Mutations at the interface of a minibinder with a Crocinitomix four-helix bundle

The starting design was an 86-residue minibinder that laid its second and third helices, and the loop between them, against the helices of a four-helix bundle protein from Crocinitomix. All structures and effects described here are computed predictions, plausible but not verified by measurement.

Target sequence: MNLNKALLQSKIETRYHSRELIKAVFIATENFLKADQEQFGPLLRKKALGISSYLTHGTVKSNVEEQKEDFIIVMGELRELLKLITIANHLGYTSDKDKAIVRLGISTLINSLDKLVILLGGFEPKS

Starting binder sequence: MKKKARDKLLKAIERRLKKNKKDFGFDDDADVEKFLDKYEDALDEVLEENDGDEDFVEFLAEVFVEFAEDNNLRQRESFLEPLENQ

Predicted structure:
Amino acid sequence: MNLNKALLQSKIETRYHSRELIKAVFIATENFLKADQEQFGPLLRKKALGISSYLTHGTVKSNVEEQKEDFIIVMGELRELLKLITIANHLGYTSDKDKAIVRLGISTLINSLDKLVILLGGFEPKS
Amino acid sequence: MKKKARDKLLKAIERRLKKNKKDFGFDDDADVEKFLDKYEDALDEVLEENDGDEDFVEFLAEVFVEFAEDNNLRQRESFLEPLENQ
């Protein structure tokens, strides 16, 4: 598989995984086990939507370095989302099942972004 | 113009959910409106960051409708499981 085809397939895969993460977060927050006094619902949803927004803008850029920078930022945001869902779960807002589904979505998307960054490294000129 | 992109997104979602409201677990149009109101602020905020991006607007509309469908299926399965175990 050539580098351009691999990059395109990886971008399609990544967009699919971001869709699944948004759904997992929205389902988890819609089904909180108690009244959301800490406002975790809005915070988690804002983070998930922001991740998807940042990812979308990165994937359509033509500049390789700008794309890599955006994907690295998105991975940092995904780690922050994991912290937030973990706190919400520890405080009793999510079932362990809903937290696990969100965590799986996060790790899947991080792995997909790691692949994108590696593939983008193949387009850089050698020193 | 940010207001226009948000109105387009919310109307697209609202139209899809209302057209097939019972497939999403809603009894009437007012139920759809109440459901959508819960997410308006989150959708507003992300659209402020994506001014004029029609592809992203369509993506979000599709994802939100999928969320509504998946959530309805989850609620229906949860209701039915206790009956099946009796």

Binder Y39, V46, F59, V63, F64 and F67 covered a nonpolar patch formed by target I22, F26, I27 and L49. Around it, binder E45, D55, E66 and D70 paired with basic target residues, while the loop reached target S53 and H57. Each variant was made from the best design so far, termed the reference.

Relative to the reference, D53E with V63I made the predicted interaction much weaker. Binder D53 had only grazed target T56 and H57, whereas V63 had rested against target R19 and I22. Both side chains grew, but the variant had no reliable pose to show whether crowding resulted.

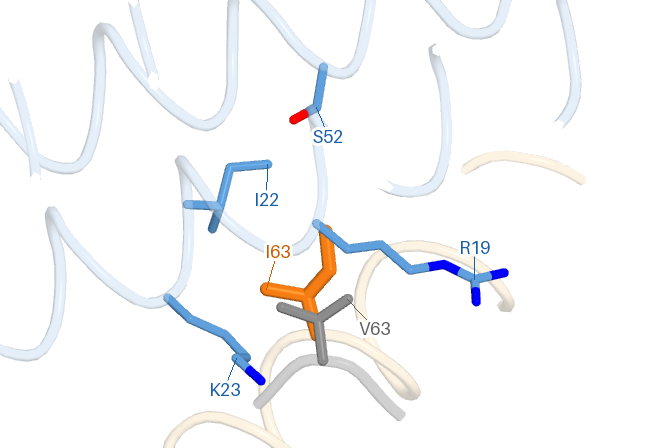
V63I near target R19, I22, K23 and S52, with the old side chain gray, the new one orange and target residues blue. In every panel, a dashed line is a polar contact in that particular model; the text counts only contacts that most of the models share.

The D55T and E66M variant was predicted to bind far less tightly and could not be placed with confidence. Binder D55 had formed a salt bridge with target R15, and E66 with target R19 and K23. Neutralizing both plausibly left this basic stretch short of partners.

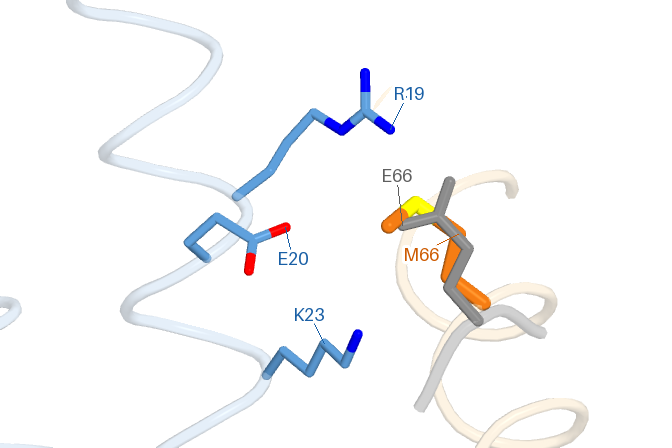
E66M beside target R19, E20 and K23.

E45I with F56W strongly disfavored complex formation in the model, leaving no dependable pose. Isoleucine could not keep the salt bridge from binder E45 to target K46, and tryptophan may have been too bulky for the site on target S52, S53 and T56.

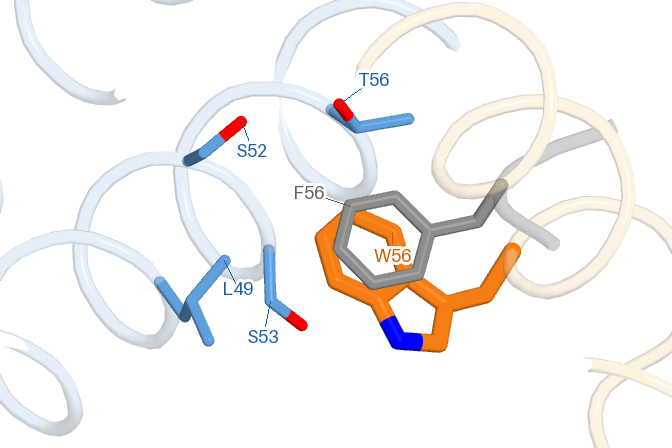
F56W with target L49, S52, S53 and T56.

Together, F35Y, D53I and R74L made the predicted interaction much weaker. Binder I53 met target H57, but Y35 made no lasting contact, and L74 lost the arginine's packing on target I27 and N31 and its salt bridge to target D98. Binder N71 and Q75 also lost their hydrogen bonds to target N31, suggesting that this end of the interface had loosened despite gains elsewhere.

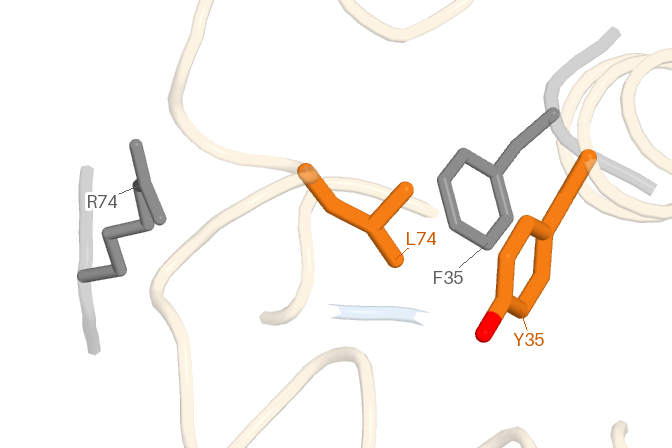
R74L and F35Y, with the old binder overlaid on the new pose and no target residue close enough to draw.

The E33Q and V63A variant was predicted to bind more tightly and became the reference. Binder position 33 had no steady contact before or after, while A63 still touched target R19 but no longer I22. A smaller residue may have let helix 3 settle better, although the contacts did not explain the gain and neither mutation was tested alone.

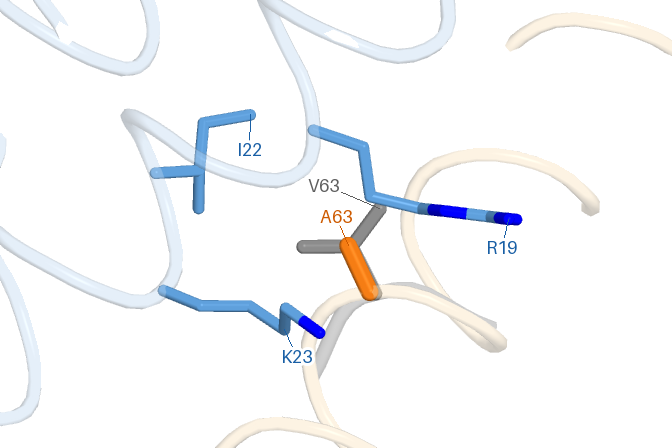
V63A facing target R19, I22 and K23.

N50H with F79A left predicted complex formation essentially unaffected, and neither was kept. Binder H50 retained the hydrogen bond to target S53 and traded the one to target H57 for packing against target S53, T56 and H57, possibly an even exchange. Binder position 79 engaged the target in neither form.

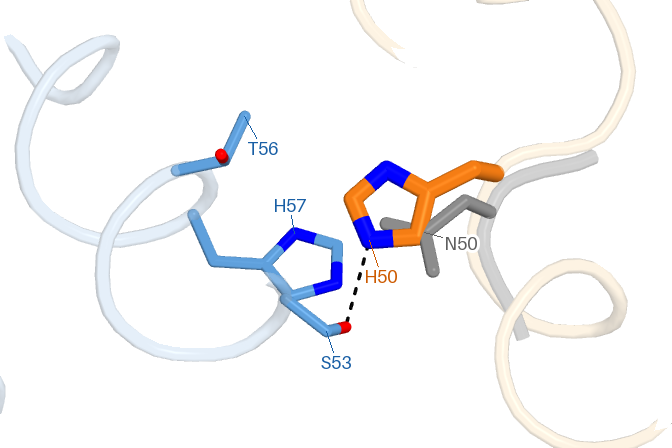
N50H alongside target S53, T56 and H57.

Relative to the reference, K38R, D55E and D70N made the computed interaction much weaker, with no reliable pose. The original residues had formed salt bridges with target E30, R15 and K23, respectively. Two mutations kept the charge but altered its reach and the third removed it, so either geometry or charge could have been responsible.

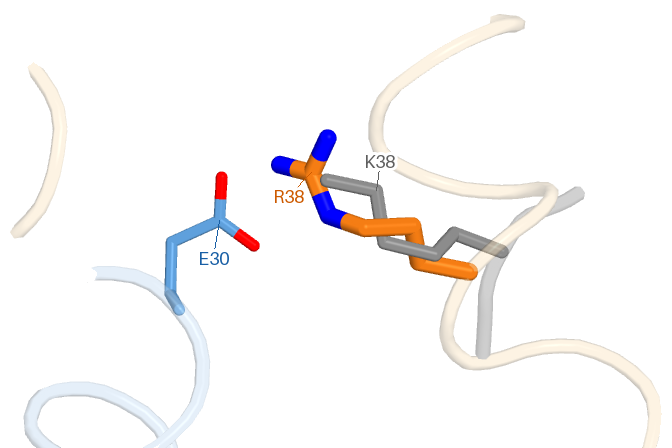
K38R near target E30, with the variant overlaid on the earlier pose.

The F35A, V46W and E66F variant was predicted to bind far less tightly, and its placement was uncertain. Binder F35 had only brushed target E30. Likelier causes were the large tryptophan where valine had met target L49, and the removal of salt bridges to target R19 and K23.

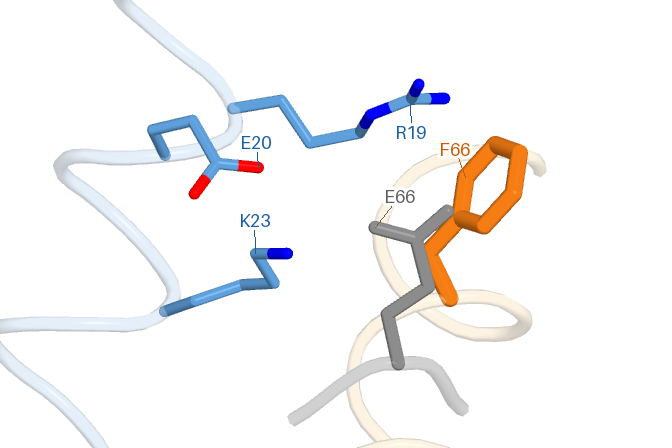
E66F overlaid on the earlier pose, near target R19, E20 and K23.

E45D with F64M left modelled complex formation about the same, so the reference stood. The shorter binder D45 still paired with target K46, and M64 lay against target F26 as phenylalanine had. Preserving charge at one site and nonpolar character at the other apparently sufficed.

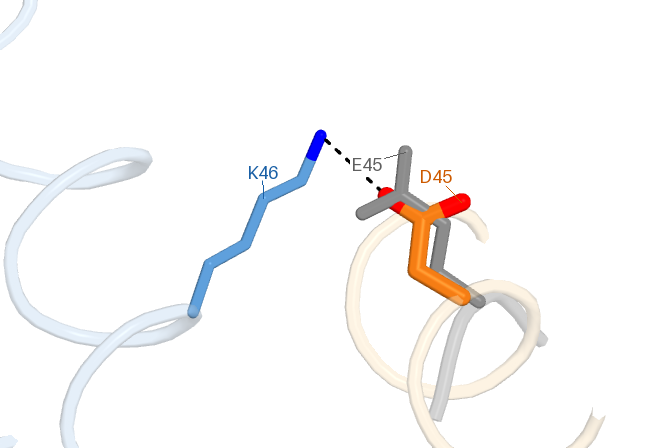
E45D opposite target K46.

V46I with N50H made the predicted interaction weaker. Binder I46 reached target S53 as well as L49, while H50 contacted only target S53, giving up the asparagine's hydrogen bond to target H57. Since N50H had been tolerated earlier, the isoleucine may have hindered it near their shared serine.

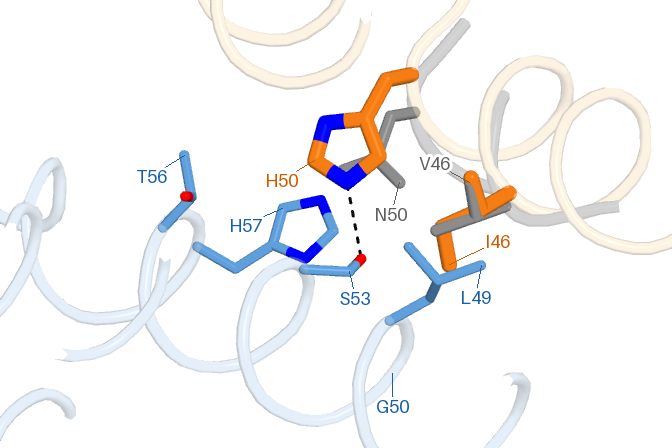
N50H and V46I with target L49, G50, S53, T56 and H57.

The A42H, N50H and F59M variant was expected to bind far less tightly and yielded no trustworthy pose. Binder A42 had scarcely reached target L49, N50 had hydrogen-bonded to target S53 and H57, and F59 had lain against target R15 and R19. A polar ring at binder position 42, or loss of the aromatic ring at 59, may have upset the packing.

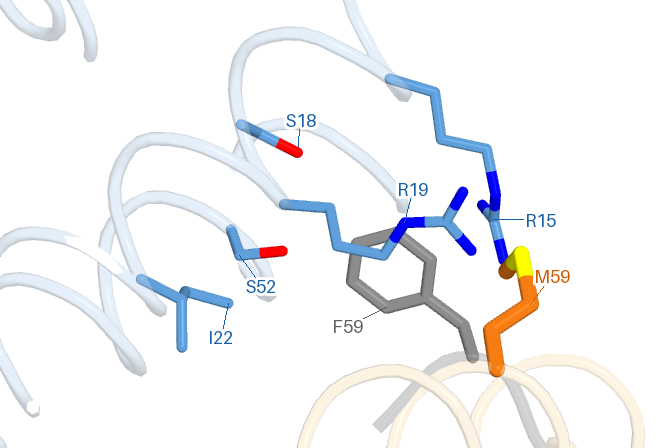
F59M overlaid on the earlier pose, among target R15, S18, R19, I22 and S52.

D53S, A63E and F64Y strongly disfavored the predicted complex, leaving its arrangement unresolved. Binder D53 had been peripheral, but A63 and F64 had sat against target R19 and F26, respectively. Although glutamate can pair with arginine, burying a charge and a hydroxyl beside the nonpolar patch may have been costly.

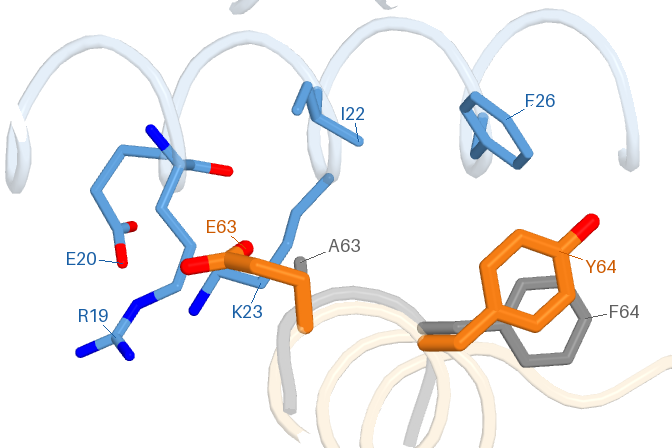
A63E and F64Y overlaid on the earlier pose, near target R19, I22, K23 and F26.

Relative to the reference, F59I with A63M made the modelled interaction much weaker, with no credible pose. Both original residues had touched target R19, and binder F59 also target R15. A flat ring with a small neighbor one helical turn away probably suited this surface better than a branched and a long side chain.

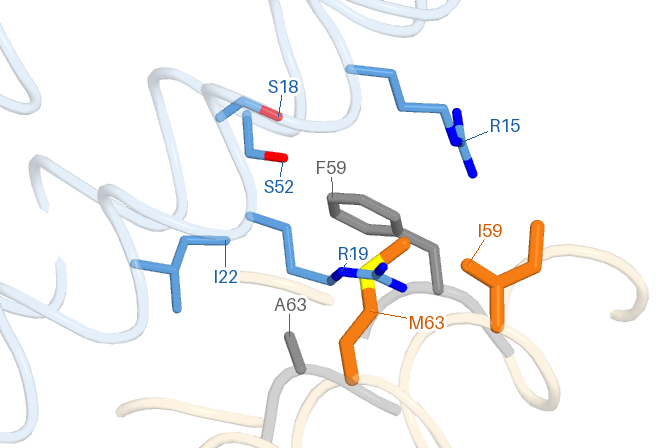
A63M and F59I overlaid on the earlier pose, beside target R15, R19 and I22.

The F35M, V46E and F64L variant was predicted to bind far less tightly and could not be reliably positioned. Binder F35 had made little contact, and leucine kept the partner of target F26 nonpolar. Suspicion therefore fell on the charge introduced opposite target L49, though V46E was not isolated.

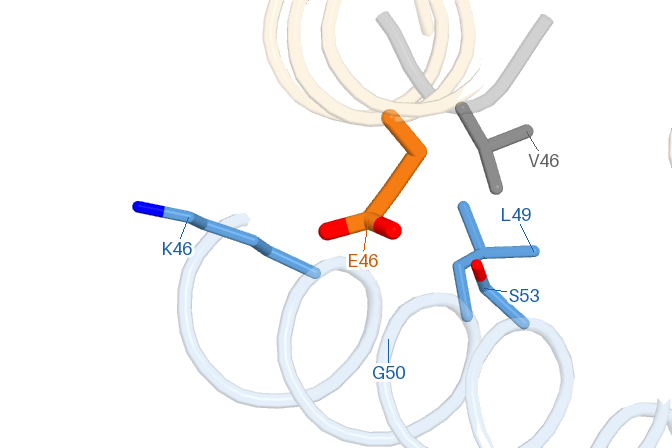
V46E with target K46, L49, G50 and S53.

F56Y, F59A and N71S strongly disfavored complex formation in the model, and no firm pose emerged. The mutations added a hydroxyl to the ring on target S52, S53 and T56, removed the ring covering target R15 and R19, and shortened a hydrogen-bond partner of target N31. Any of these could have contributed.

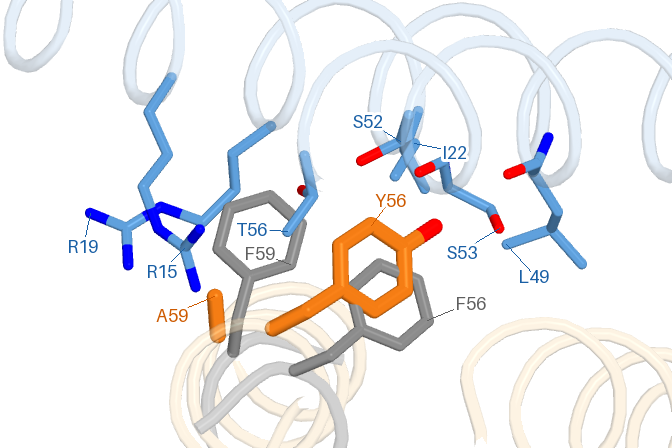
F56Y and F59A overlaid on the earlier pose, near target R15, R19, S52, S53 and T56.

E45D, L60K and A63V made the predicted interaction much weaker, without a dependable pose. Binder D45 had previously paired with target K46, and V63 had fitted against target R19 in the starting design. This pointed tentatively to L60K, which put a charge where leucine had lightly touched target L49 and perhaps supported the binder's fold.

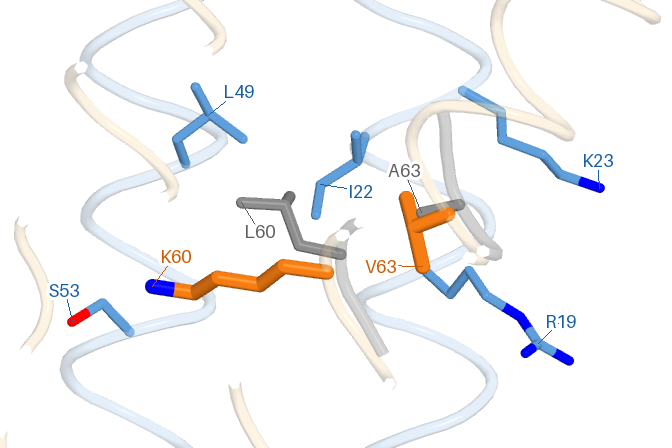
A63V and L60K overlaid on the earlier pose, near target R19, I22, L49 and S53.

The A42V, N50H and P82A variant was predicted to bind more tightly and became the reference. Where alanine had barely reached target L49, binder V42 nestled against target R45, K46 and L49, plausibly filling a gap. Binder H50 kept the hydrogen bond to target S53, lost that to H57, and rested against target S53 and Y54. Binder D51 took up target H57 through packing and a backbone hydrogen bond, E49 paired with target K46, and R74 left target I27. Binder position 82 made no steady contact, and no single mutation could be credited.

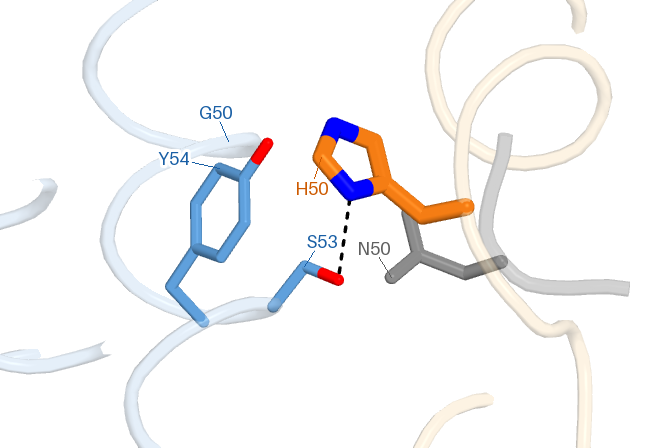
N50H near target G50, S53 and Y54, with the old binder overlaid on the new pose.

K38Y with F67Y strongly disfavored predicted complex formation. Binder Y38 exchanged the salt bridge with target E30 for packing and a hydrogen bond with target R45, while Y67 held target F26 but lost I27 and E30. Hydrogen bonds from binder Y39 to target E30 and from binder N71 to target N31 also disappeared. New packing by binder R74 and Q75 apparently could not compensate.

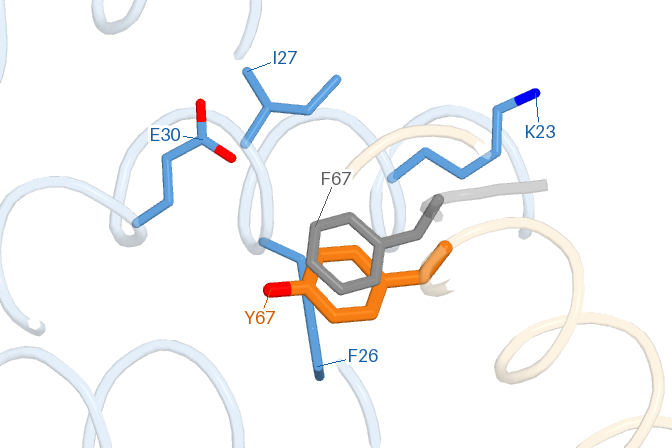
F67Y with target K23, F26, I27 and E30.

The best design overall carried E33Q, A42V, N50H, V63A and P82A, and was predicted to bind far better than the start.

Final binder sequence: MKKKARDKLLKAIERRLKKNKKDFGFDDDADVQKFLDKYEDVLDEVLEEHDGDEDFVEFLAEAFVEFAEDNNLRQRESFLEALENQ

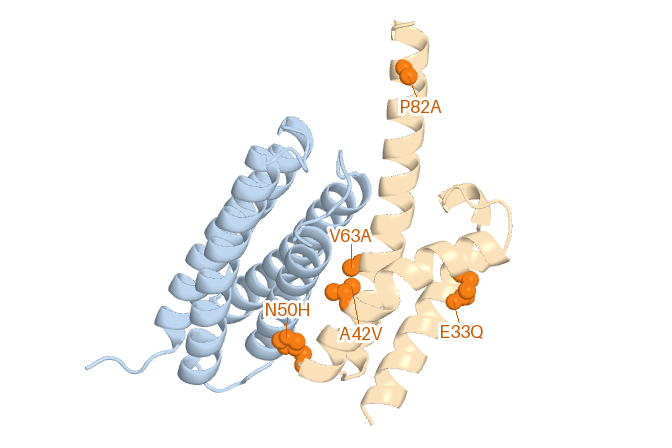
The final complex, with the target pale blue, the binder pale orange and side chains that differ from the start as orange spheres.

For this target, the predictions favored a nonpolar center with closely matched side-chain sizes. Binder Y39, F56, F59 and F67 supplied aromatic rings, valines at 42 and 46 met target L49, and a small alanine at 63 faced target R19 and I22. Either phenylalanine or methionine at binder position 64 served against target F26.

At the rim, the predictions favored acidic binder residues at 55, 62, 66 and 70 opposite target R15, R19 and K23, and another near target K46. Basic binder K38 and R74 matched target E30 and D98, the amides of binder N71 and Q75 matched target N31, and a polar loop hydrogen-bonded to target S53 and H57. Because mutations always came in groups, the changes to avoid were inferred: removing rim salt bridges, adding charge or excess bulk to the center, and replacing binder F56, F59 or F67.